# Antibody contacts on a Flavobacterium Roadblock/LAMTOR2 protein

A methionine at the very start of the target chain marks this binding site, surrounded by aliphatic side chains and several aspartates. The target is a Roadblock/LAMTOR2 domain-containing protein from Flavobacterium, and the binder is an antibody Fv. All structures and binding changes are computed, not measured, and reflect how a predictive model rates each variant's interface.

Target sequence: MDLNQLEKTGLEAALVFDKNGDVVDSLNIENSINIAAMSNVIFTMCKEMLEDMKFNDLKQIVLKTDSGLLVGNKLSDDLFLITTTNDISKLGLLLKVIDNLVLKL

Starting design: VH: QVQLQQSGPELEKPGASVKISCKASGYTFTDHAMNWVKQSHGKSLEWIGLIYPGSGYTSYNQKFRGKATLTVDKSSSTAYMDLLSLTSEDSAVYFCARLGGIFRSLDYWGSGTPVTVSS VL: DIELTQSPAIMSASPGEKVTMTCSASSSVSSIHWYQQKSGTSPKRWIYDTSNLDSGVPGRFSGSGSGNSYSLTISSVEAEDDATYYCQQSKSYPYTFGSGTKVEIK

This is the structural model for those sequences.
Amino acid sequence: MDLNQLEKTGLEAALVFDKNGDVVDSLNIENSINIAAMSNVIFTMCKEMLEDMKFNDLKQIVLKTDSGLLVGNKLSDDLFLITTTNDISKLGLLLKVIDNLVLKL
Amino acid sequence: QVQLQQSGPELEKPGASVKISCKASGYTFTDHAMNWVKQSHGKSLEWIGLIYPGSGYTSYNQKFRGKATLTVDKSSSTAYMDLLSLTSEDSAVYFCARLGGIFRSLDYWGSGTPVTVSS
Amino acid sequence: DIELTQSPAIMSASPGEKVTMTCSASSSVSSIHWYQQKSGTSPKRWIYDTSNLDSGVPGRFSGSGSGNSYSLTISSVEAEDDATYYCQQSKSYPYTFGSGTKVEIK
């Protein structure tokens, strides 16, 4: 995967993992194995909660902190993307950038 | 110009193994997964699996686990598929195909490698 | 596995006719890709993500559909359209293909 496009986006790190929580590719993430496993559980639990609430398939998760963002995207039934940034300014613009990146992955 | 150049036709006996190559050019090899597809008798297409050359990550169609093994050589931009314990059911044309980033379609295909397993 | 059923398996058409072929999925998919294969050659990506024509694909081709039901239409067939067309899903591993629709131009 061409994760090097992150340099043009203001995003700092990326992780791709499969539906079993196995790392497919990563950029600038320490402990990628553990983060992929935890992210897989988070996606699974969010998907189950939304199904119980009668929403459509989960597409995206946004985790905001005072110091950064973690955005999770479902690429397919089998592939998931985590991206992070320490720059939380203009959240709406950053989400559009991430959505465009997802189309290329 | 994206090109996927596959190795030539193979004629083998039952129980043998074969290694098929797919040399990629015209793009950054580690940017795209390489897929392998079987076409039996000029008709149905079956996805065998894929490999991400950068990480070495593989995913296989369960039907082909134990039959096919996917590897890459990043220095030569070449993907390989080993077919083990050949039978007449393995006689087919085998394609490599690049995974496009746009919606995970197969955007470029190799020329195909015919494999014939004689009885 | 998501099974893709294409119909018809074979069709004949005269130049200028409109033809439509279908791809039906055993469970909902978000989109379908289409490949053209001429006899003795490799498949070529033709339509991706349901309705996007690949570069160089003539405008007489169109794709549509959603959920379980997808189609490829040729508004006015030409002799060069003689080929087999395959649909493919990439929603879930294993990726799967339809069995093909062979278009024969008279």

Numbering is sequential along each chain. Antibody residues are labelled heavy or light, and all others belong to the target. Each variant is made from, and compared with, the baseline, meaning the best design so far.

## Initial contacts across the site

Heavy D31E+G100Y lengthens heavy Asp31, which lies against the like-charged Asp2, and enlarges heavy Gly100, which has no consistent target contact. The prediction is a large loss in affinity. No reliable complex emerges. A tyrosine may distort CDR-H3, but the two effects cannot be separated, and the starting design remains the baseline.

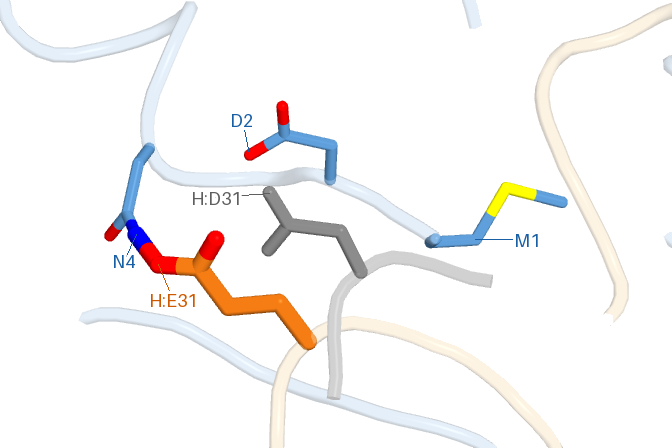
Heavy D31E near Met1, Asp2 and Asn4, with the old side chain gray, the new one orange and target residues blue, as in all close-ups. Each close-up shows one of several predicted models, with close polar atoms joined by dashes; the text follows the consensus of the predictions, so the two can differ.

Heavy R104K + light S92T alters two hydrogen-bonding residues. Heavy Arg104 rests on Leu75 and bonds to its backbone, while light Ser92 bonds to Asp77. With these replacements, binding is expected to be severely impaired. The antibody cannot be placed with confidence, which suggests that keeping a positive charge and a hydroxyl is insufficient when their geometry changes.

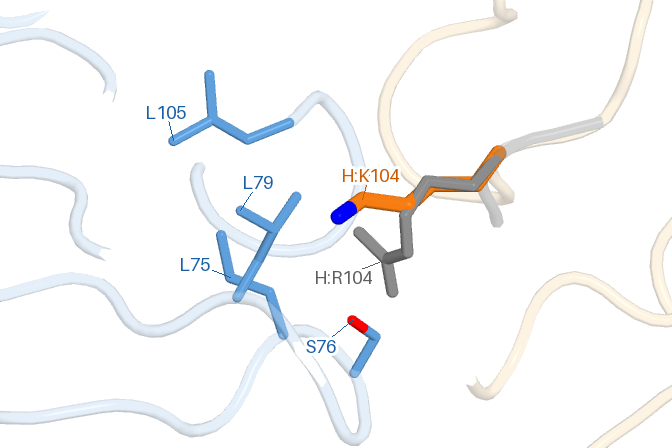
Heavy R104K overlaid on the baseline pose, with Leu75, Ser76, Leu79 and Leu105.

Heavy Y52L+S55L changes CDR-H2, where heavy Tyr52 covers Met1 and Val24 and heavy Ser55 hydrogen-bonds to the Val24 backbone. Predicted affinity stands far below the baseline. The binding mode is unresolved, plausibly because leucine supplies neither a broad ring nor a hydroxyl.

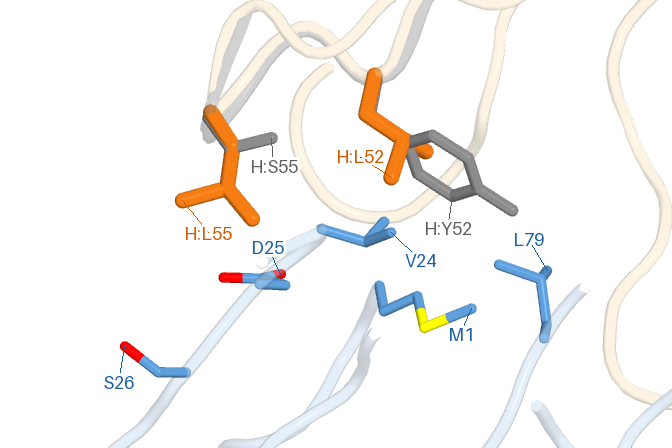
Heavy Y52L+S55L overlaid on the baseline pose, with Met1, Val24 and Asp25.

Light S90V+S92R replaces light Ser90, which grazes Ser76, and light Ser92, the partner of Asp77. The pair produces a large loss in modelled binding. No dependable pose is found. Arginine complements aspartate in charge, but may be too long for a contact made by serine.

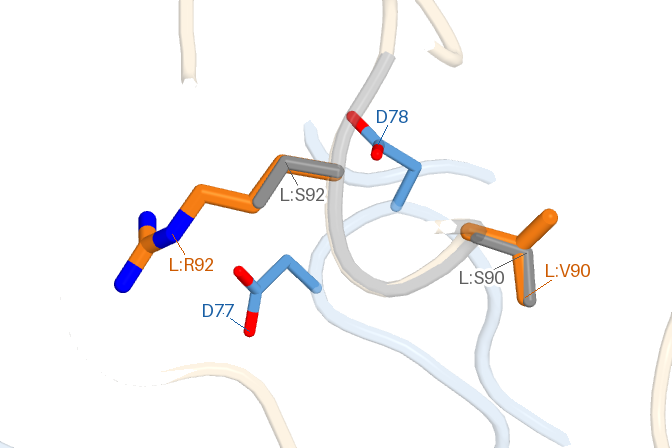
Light S90V+S92R overlaid on the baseline pose, with Asp77 and Asp78.

Heavy D31E+S105G again extends the acid beside Asp2 and removes the side chain of heavy Ser105, which has no regular target contact. The prediction is a large gain in affinity, and this variant becomes the baseline.

Heavy Glu31 stays against Asp2 and forms a backbone hydrogen bond with Met1. Heavy Gly105 makes no lasting contact, but heavy Ile102 now meets Leu75 and Leu79 and bonds, backbone to backbone, with the target's C-terminal Leu105. Heavy Arg104 loses its bond to Leu75. Glycine may let CDR-H3 settle into the leucine patch, although neither replacement is tested alone.

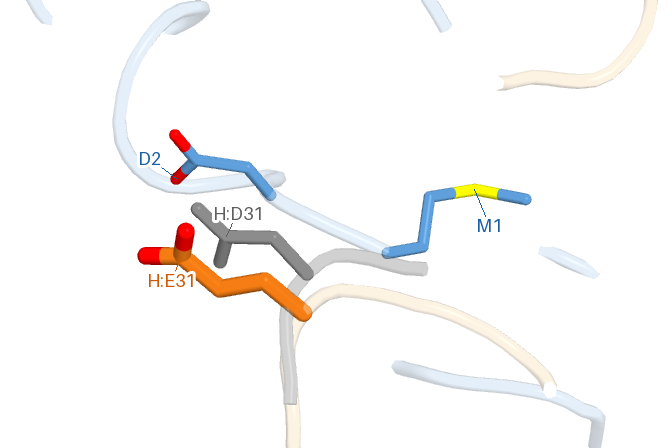
Heavy D31E with Met1 and Asp2.

## The light-chain edge and CDR-H2

Light N52K+Y93F changes light Asn52, which has no stable target contact, and light Tyr93, which lies against Asp78 and shares a backbone hydrogen bond with it. Binding is expected to improve, and both replacements join the baseline.

Light Phe93 keeps the Asp78 contacts and also reaches Leu79, so a ring without a hydroxyl may suit this partly nonpolar spot. Light Lys52 forms no persistent contact, though its charge could contribute near an acidic site.

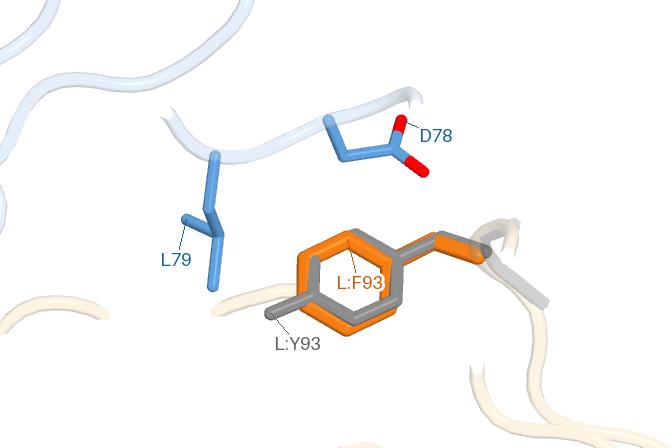
Light Y93F with Asp78 and Leu79.

Heavy S55M + light F93M replaces the hydroxyl that bonds to the Val24 backbone and the ring over Asp78 and Leu79. Predicted affinity falls far below the baseline. The complex is poorly defined, perhaps because flexible methionine reproduces neither the short polar contact nor the flat surface.

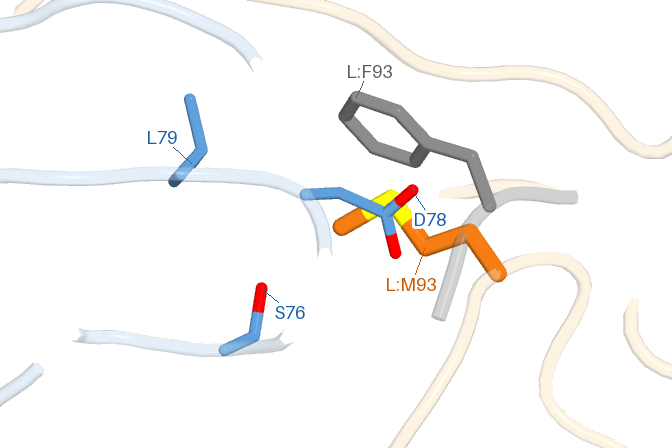
Light F93M with Ser76, Asp78 and Leu79.

Heavy G54N+G100Y adds side chains at two glycines that have no consistent target contact. It produces a loss in modelled binding. Heavy Asn54 gains a hydrogen bond to Asp25, but heavy Tyr100 finds no steady partner, and the backbone bond between heavy Thr30 and Met1 disappears. The added bulk may disturb the loops more than the new bond repays.

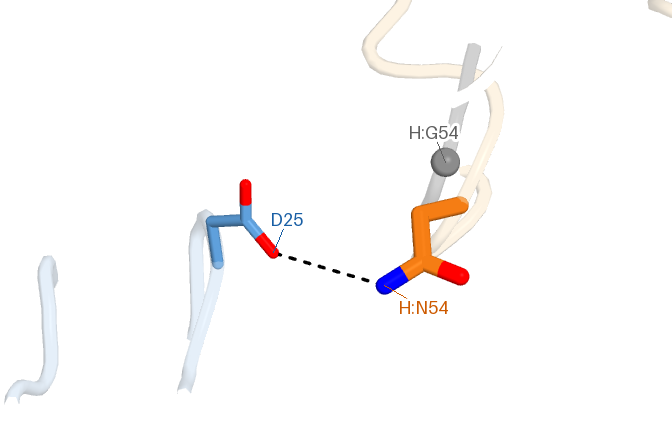
Heavy G54N with Asp25.

Heavy Y57V+G101K replaces heavy Tyr57, which hydrogen-bonds to Asp18 and lies across Asp18 and Val24, and heavy Gly101, which brushes Leu105. The prediction is a steep loss in affinity. No trustworthy pose results. Valine lacks the tyrosine's reach and hydroxyl, and lysine may crowd CDR-H3.

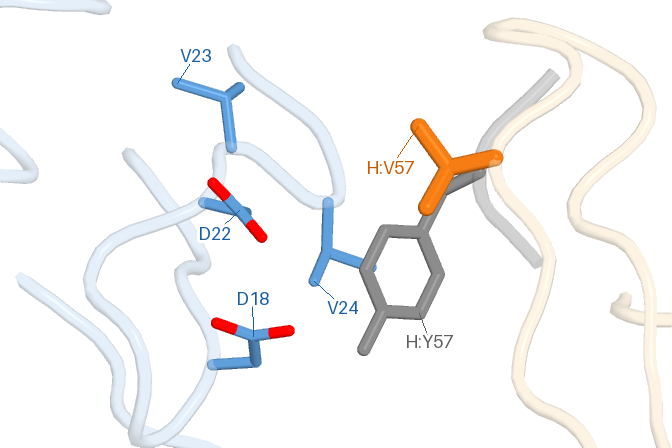
Heavy Y57V overlaid on the baseline pose, with Asp18, Asp22, Val23 and Val24.

Heavy G54N + light S90V pairs replacements at the noncontacting CDR-H2 glycine and the serine bordering Ser76. Binding is expected to be impaired. Heavy Asn54 again bonds to Asp25, heavy Glu31 gains a backbone bond to Asp2, and light Val90 still only skims Ser76. However, heavy Thr30 loses its Met1 bond, and heavy Ile102 loses contact with Met1 and Leu79. The new polar contacts apparently fail to offset the looser packing.

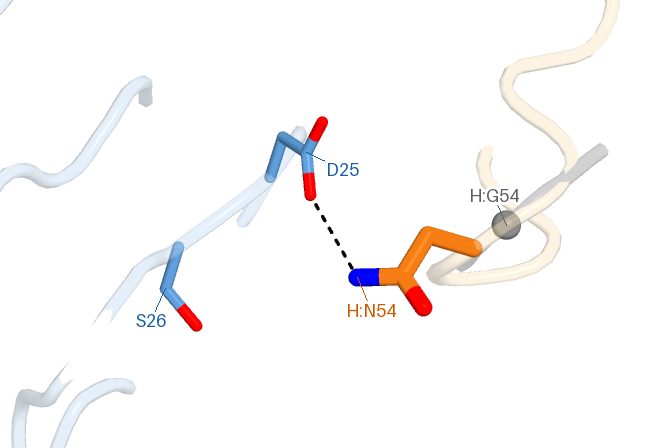
Heavy G54N with Asp25 and Ser26.

## The acidic residues at Asp2, Asp77 and Asp78

Heavy E31L + light S92K removes the negative charge beside Asp2 and puts a positive one in place of the serine bonded to Asp77. Predicted affinity stands far below the baseline. The antibody shifts, and heavy Leu31 bonds to the Met1 backbone but leaves Asp2, while heavy Thr30 loses its own Met1 bond. Light Lys92 touches Asp77 without hydrogen-bonding. Local fit appears to matter more here than charge matching.

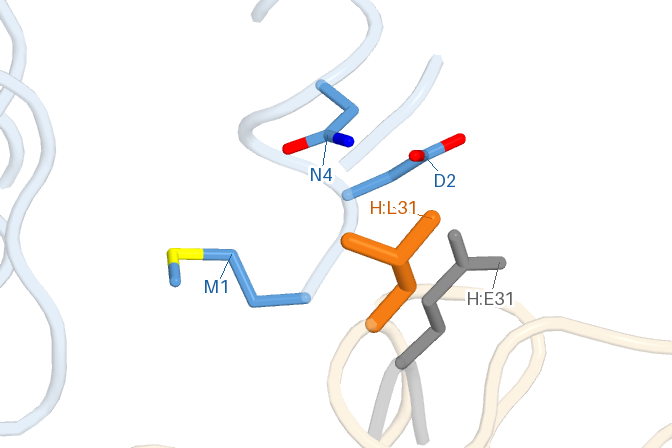
Heavy E31L with Met1, Asp2 and Asn4.

Heavy R104E + light F93L reverses the charge of heavy Arg104, now only marginally touching Leu103, and replaces the ring over Asp78 and Leu79. The pair produces a large loss in modelled binding. Light Leu93 keeps the Asp78 contacts but misses Leu79, and heavy Glu104 has no stable partner. Both reduced packing and extra negative charge near an acidic surface could contribute.

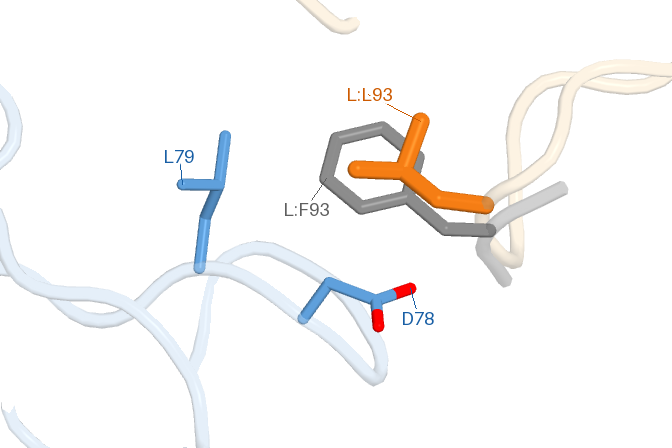
Light F93L with Asp78 and Leu79.

Light S90A+S92T makes small changes to the serines that graze Ser76 and bond to Asp77. The prediction is a large drop in affinity. Light Ala90 and light Thr92 preserve those contacts, although the bond between heavy Thr30 and Met1 is lost across the interface. The local contacts do not explain an effect this large.

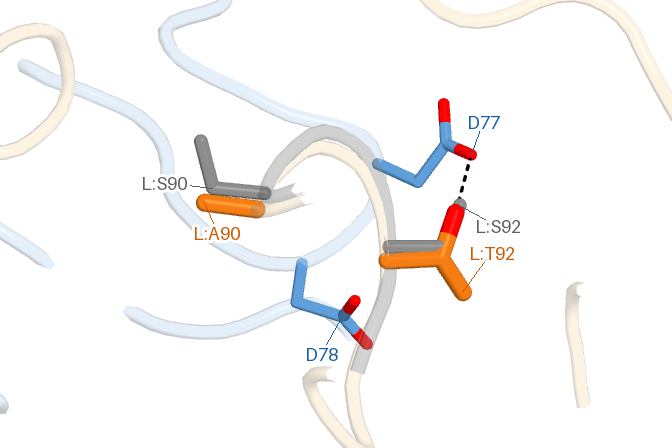
Light S90A+S92T with Asp77 and Asp78.

## Side-chain shape around Val24 and Leu79

Heavy Y57H + light F93K alters the tyrosine at Asp18 and Val24 and the phenylalanine at Asp78 and Leu79. Binding is expected to be strongly impaired. No credible complex forms. Histidine may be too short to reach Asp18, and lysine may cover Leu79 poorly.

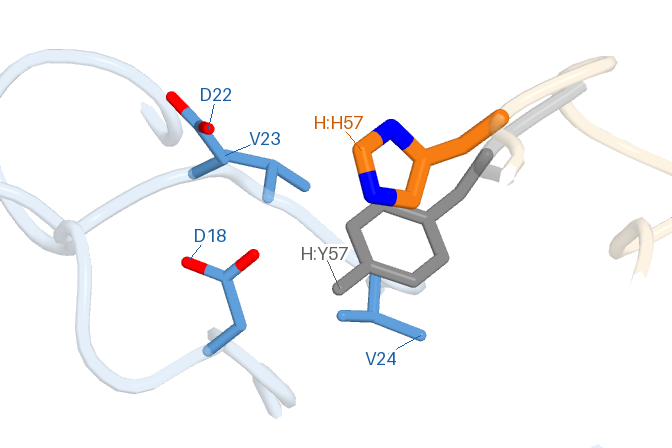
Heavy Y57H overlaid on the baseline pose, with Asp18, Asp22, Val23 and Val24.

Heavy Y52M + light S92G removes the ring over Met1 and Val24 and the hydroxyl bonded to Asp77. Predicted affinity lies far beneath the baseline. Heavy Met52 retains both contacts, but light Gly92 only brushes Asp77 and Asp78, and heavy Thr30 loses its Met1 bond. The missing hydrogen bonds are a likely cause, though methionine may also fit less closely.

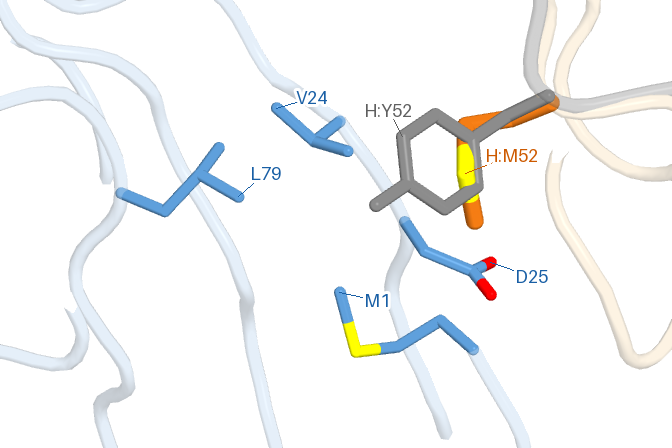
Heavy Y52M with Met1, Val24, Asp25 and Leu79.

Heavy I102L + light S92L changes the isoleucine nestled among Met1, Leu75, Leu79 and Leu105, along with the serine at Asp77. It produces a large loss in modelled binding. The pose becomes uncertain. Light Leu92 cannot make the serine's hydrogen bond, so the result need not mean that the patch rejects leucine's different branching.

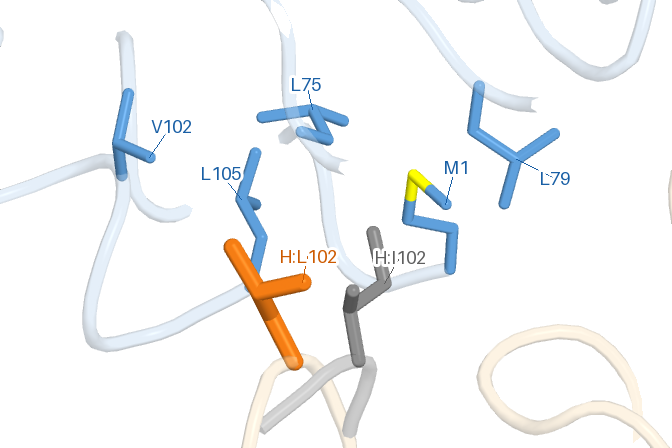
Heavy I102L overlaid on the baseline pose, with Met1, Leu75, Leu79, Val102 and Leu105.

Heavy Y57F + light F93K removes the hydroxyl from the tyrosine bonded to Asp18 and again replaces the ring at Asp78 and Leu79. The prediction is a large loss in affinity. No reliable placement is found. Phenylalanine cannot donate the hydrogen bond to Asp18, but the accompanying lysine could also account for the result.

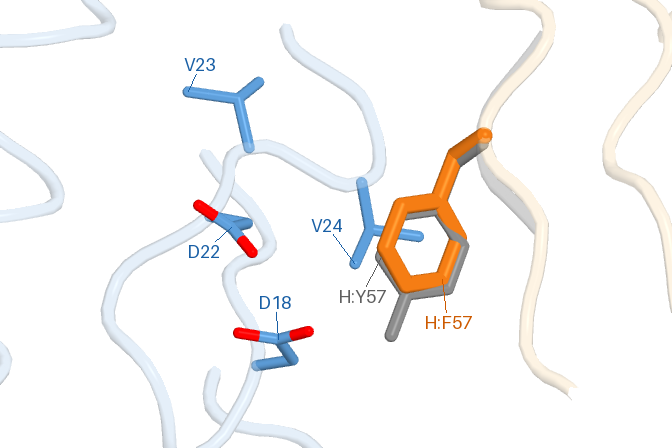
Heavy Y57F overlaid on the baseline pose, with Asp18, Asp22, Val23 and Val24.

Heavy Y52F + light S90V removes the hydroxyl from the ring over Met1 and Val24 and enlarges the serine beside Ser76. Binding is expected to weaken. Both positions keep their contacts, but heavy Thr30 loses its Met1 bond and heavy Ile102 loses Leu79. Both losses also occur with heavy G54N + light S90V, so the shared valine may be shifting the fit.

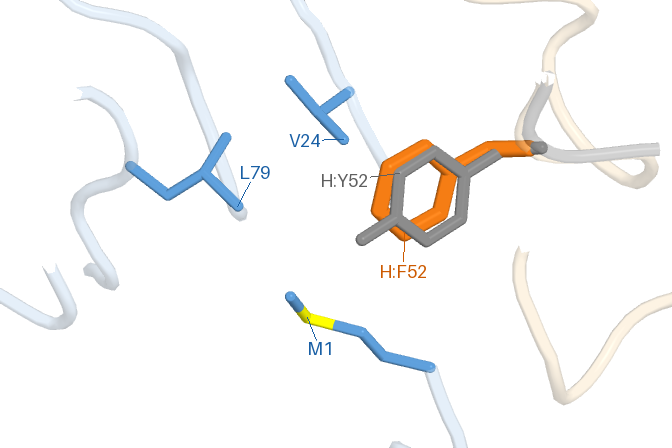
Heavy Y52F with Met1, Val24 and Leu79.

## The resulting interface

The best design carries heavy D31E+S105G and light N52K+Y93F. Its predicted binding is far stronger than that of the starting design, and its interface is modelled with confidence.

Final design: VH: QVQLQQSGPELEKPGASVKISCKASGYTFTEHAMNWVKQSHGKSLEWIGLIYPGSGYTSYNQKFRGKATLTVDKSSSTAYMDLLSLTSEDSAVYFCARLGGIFRGLDYWGSGTPVTVSS VL: DIELTQSPAIMSASPGEKVTMTCSASSSVSSIHWYQQKSGTSPKRWIYDTSKLDSGVPGRFSGSGSGNSYSLTISSVEAEDDATYYCQQSKSFPYTFGSGTKVEIK

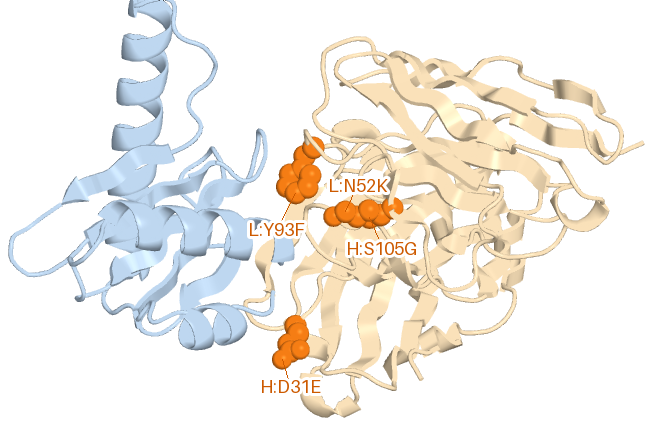
The whole final complex, with the target pale blue, the binder pale orange and side chains that differ from the start as orange spheres.

## What the target wants from a binder

The predictions favor a hydrophobic center in CDR-H3. Heavy Ile102 sits among Met1, Leu75, Leu79 and Leu105, and heavy Phe103 covers Leu75, Val102 and Leu103. This arrangement accompanies glycines at heavy positions 100, 101 and 105.

On one flank, they favor heavy Tyr52 over Met1 and Val24, a small hydroxyl at heavy Ser55 for the Val24 backbone, and the ring and hydroxyl of heavy Tyr57 for Val24 and Asp18. Heavy Glu31 is accommodated beside Asp2 despite the like charge. The backbone bond from heavy Thr30 to Met1 is worth preserving, since many lower-ranked variants lose it.

On the other flank, light Lys91 makes a salt bridge and a backbone bond with Asp77, light Ser92 adds a hydrogen bond, and light Phe93 spans Asp78 and Leu79. Every variant that replaces light Ser92 or puts a nonaromatic residue at light position 93 is predicted to bind much more weakly.

Because replacements come in pairs, these individual preferences remain inferences. Overall, the predictions argue against enlarging the loop glycines, stripping hydroxyls that make hydrogen bonds, and trading a well-fitted residue for lysine or arginine simply because an aspartate is nearby.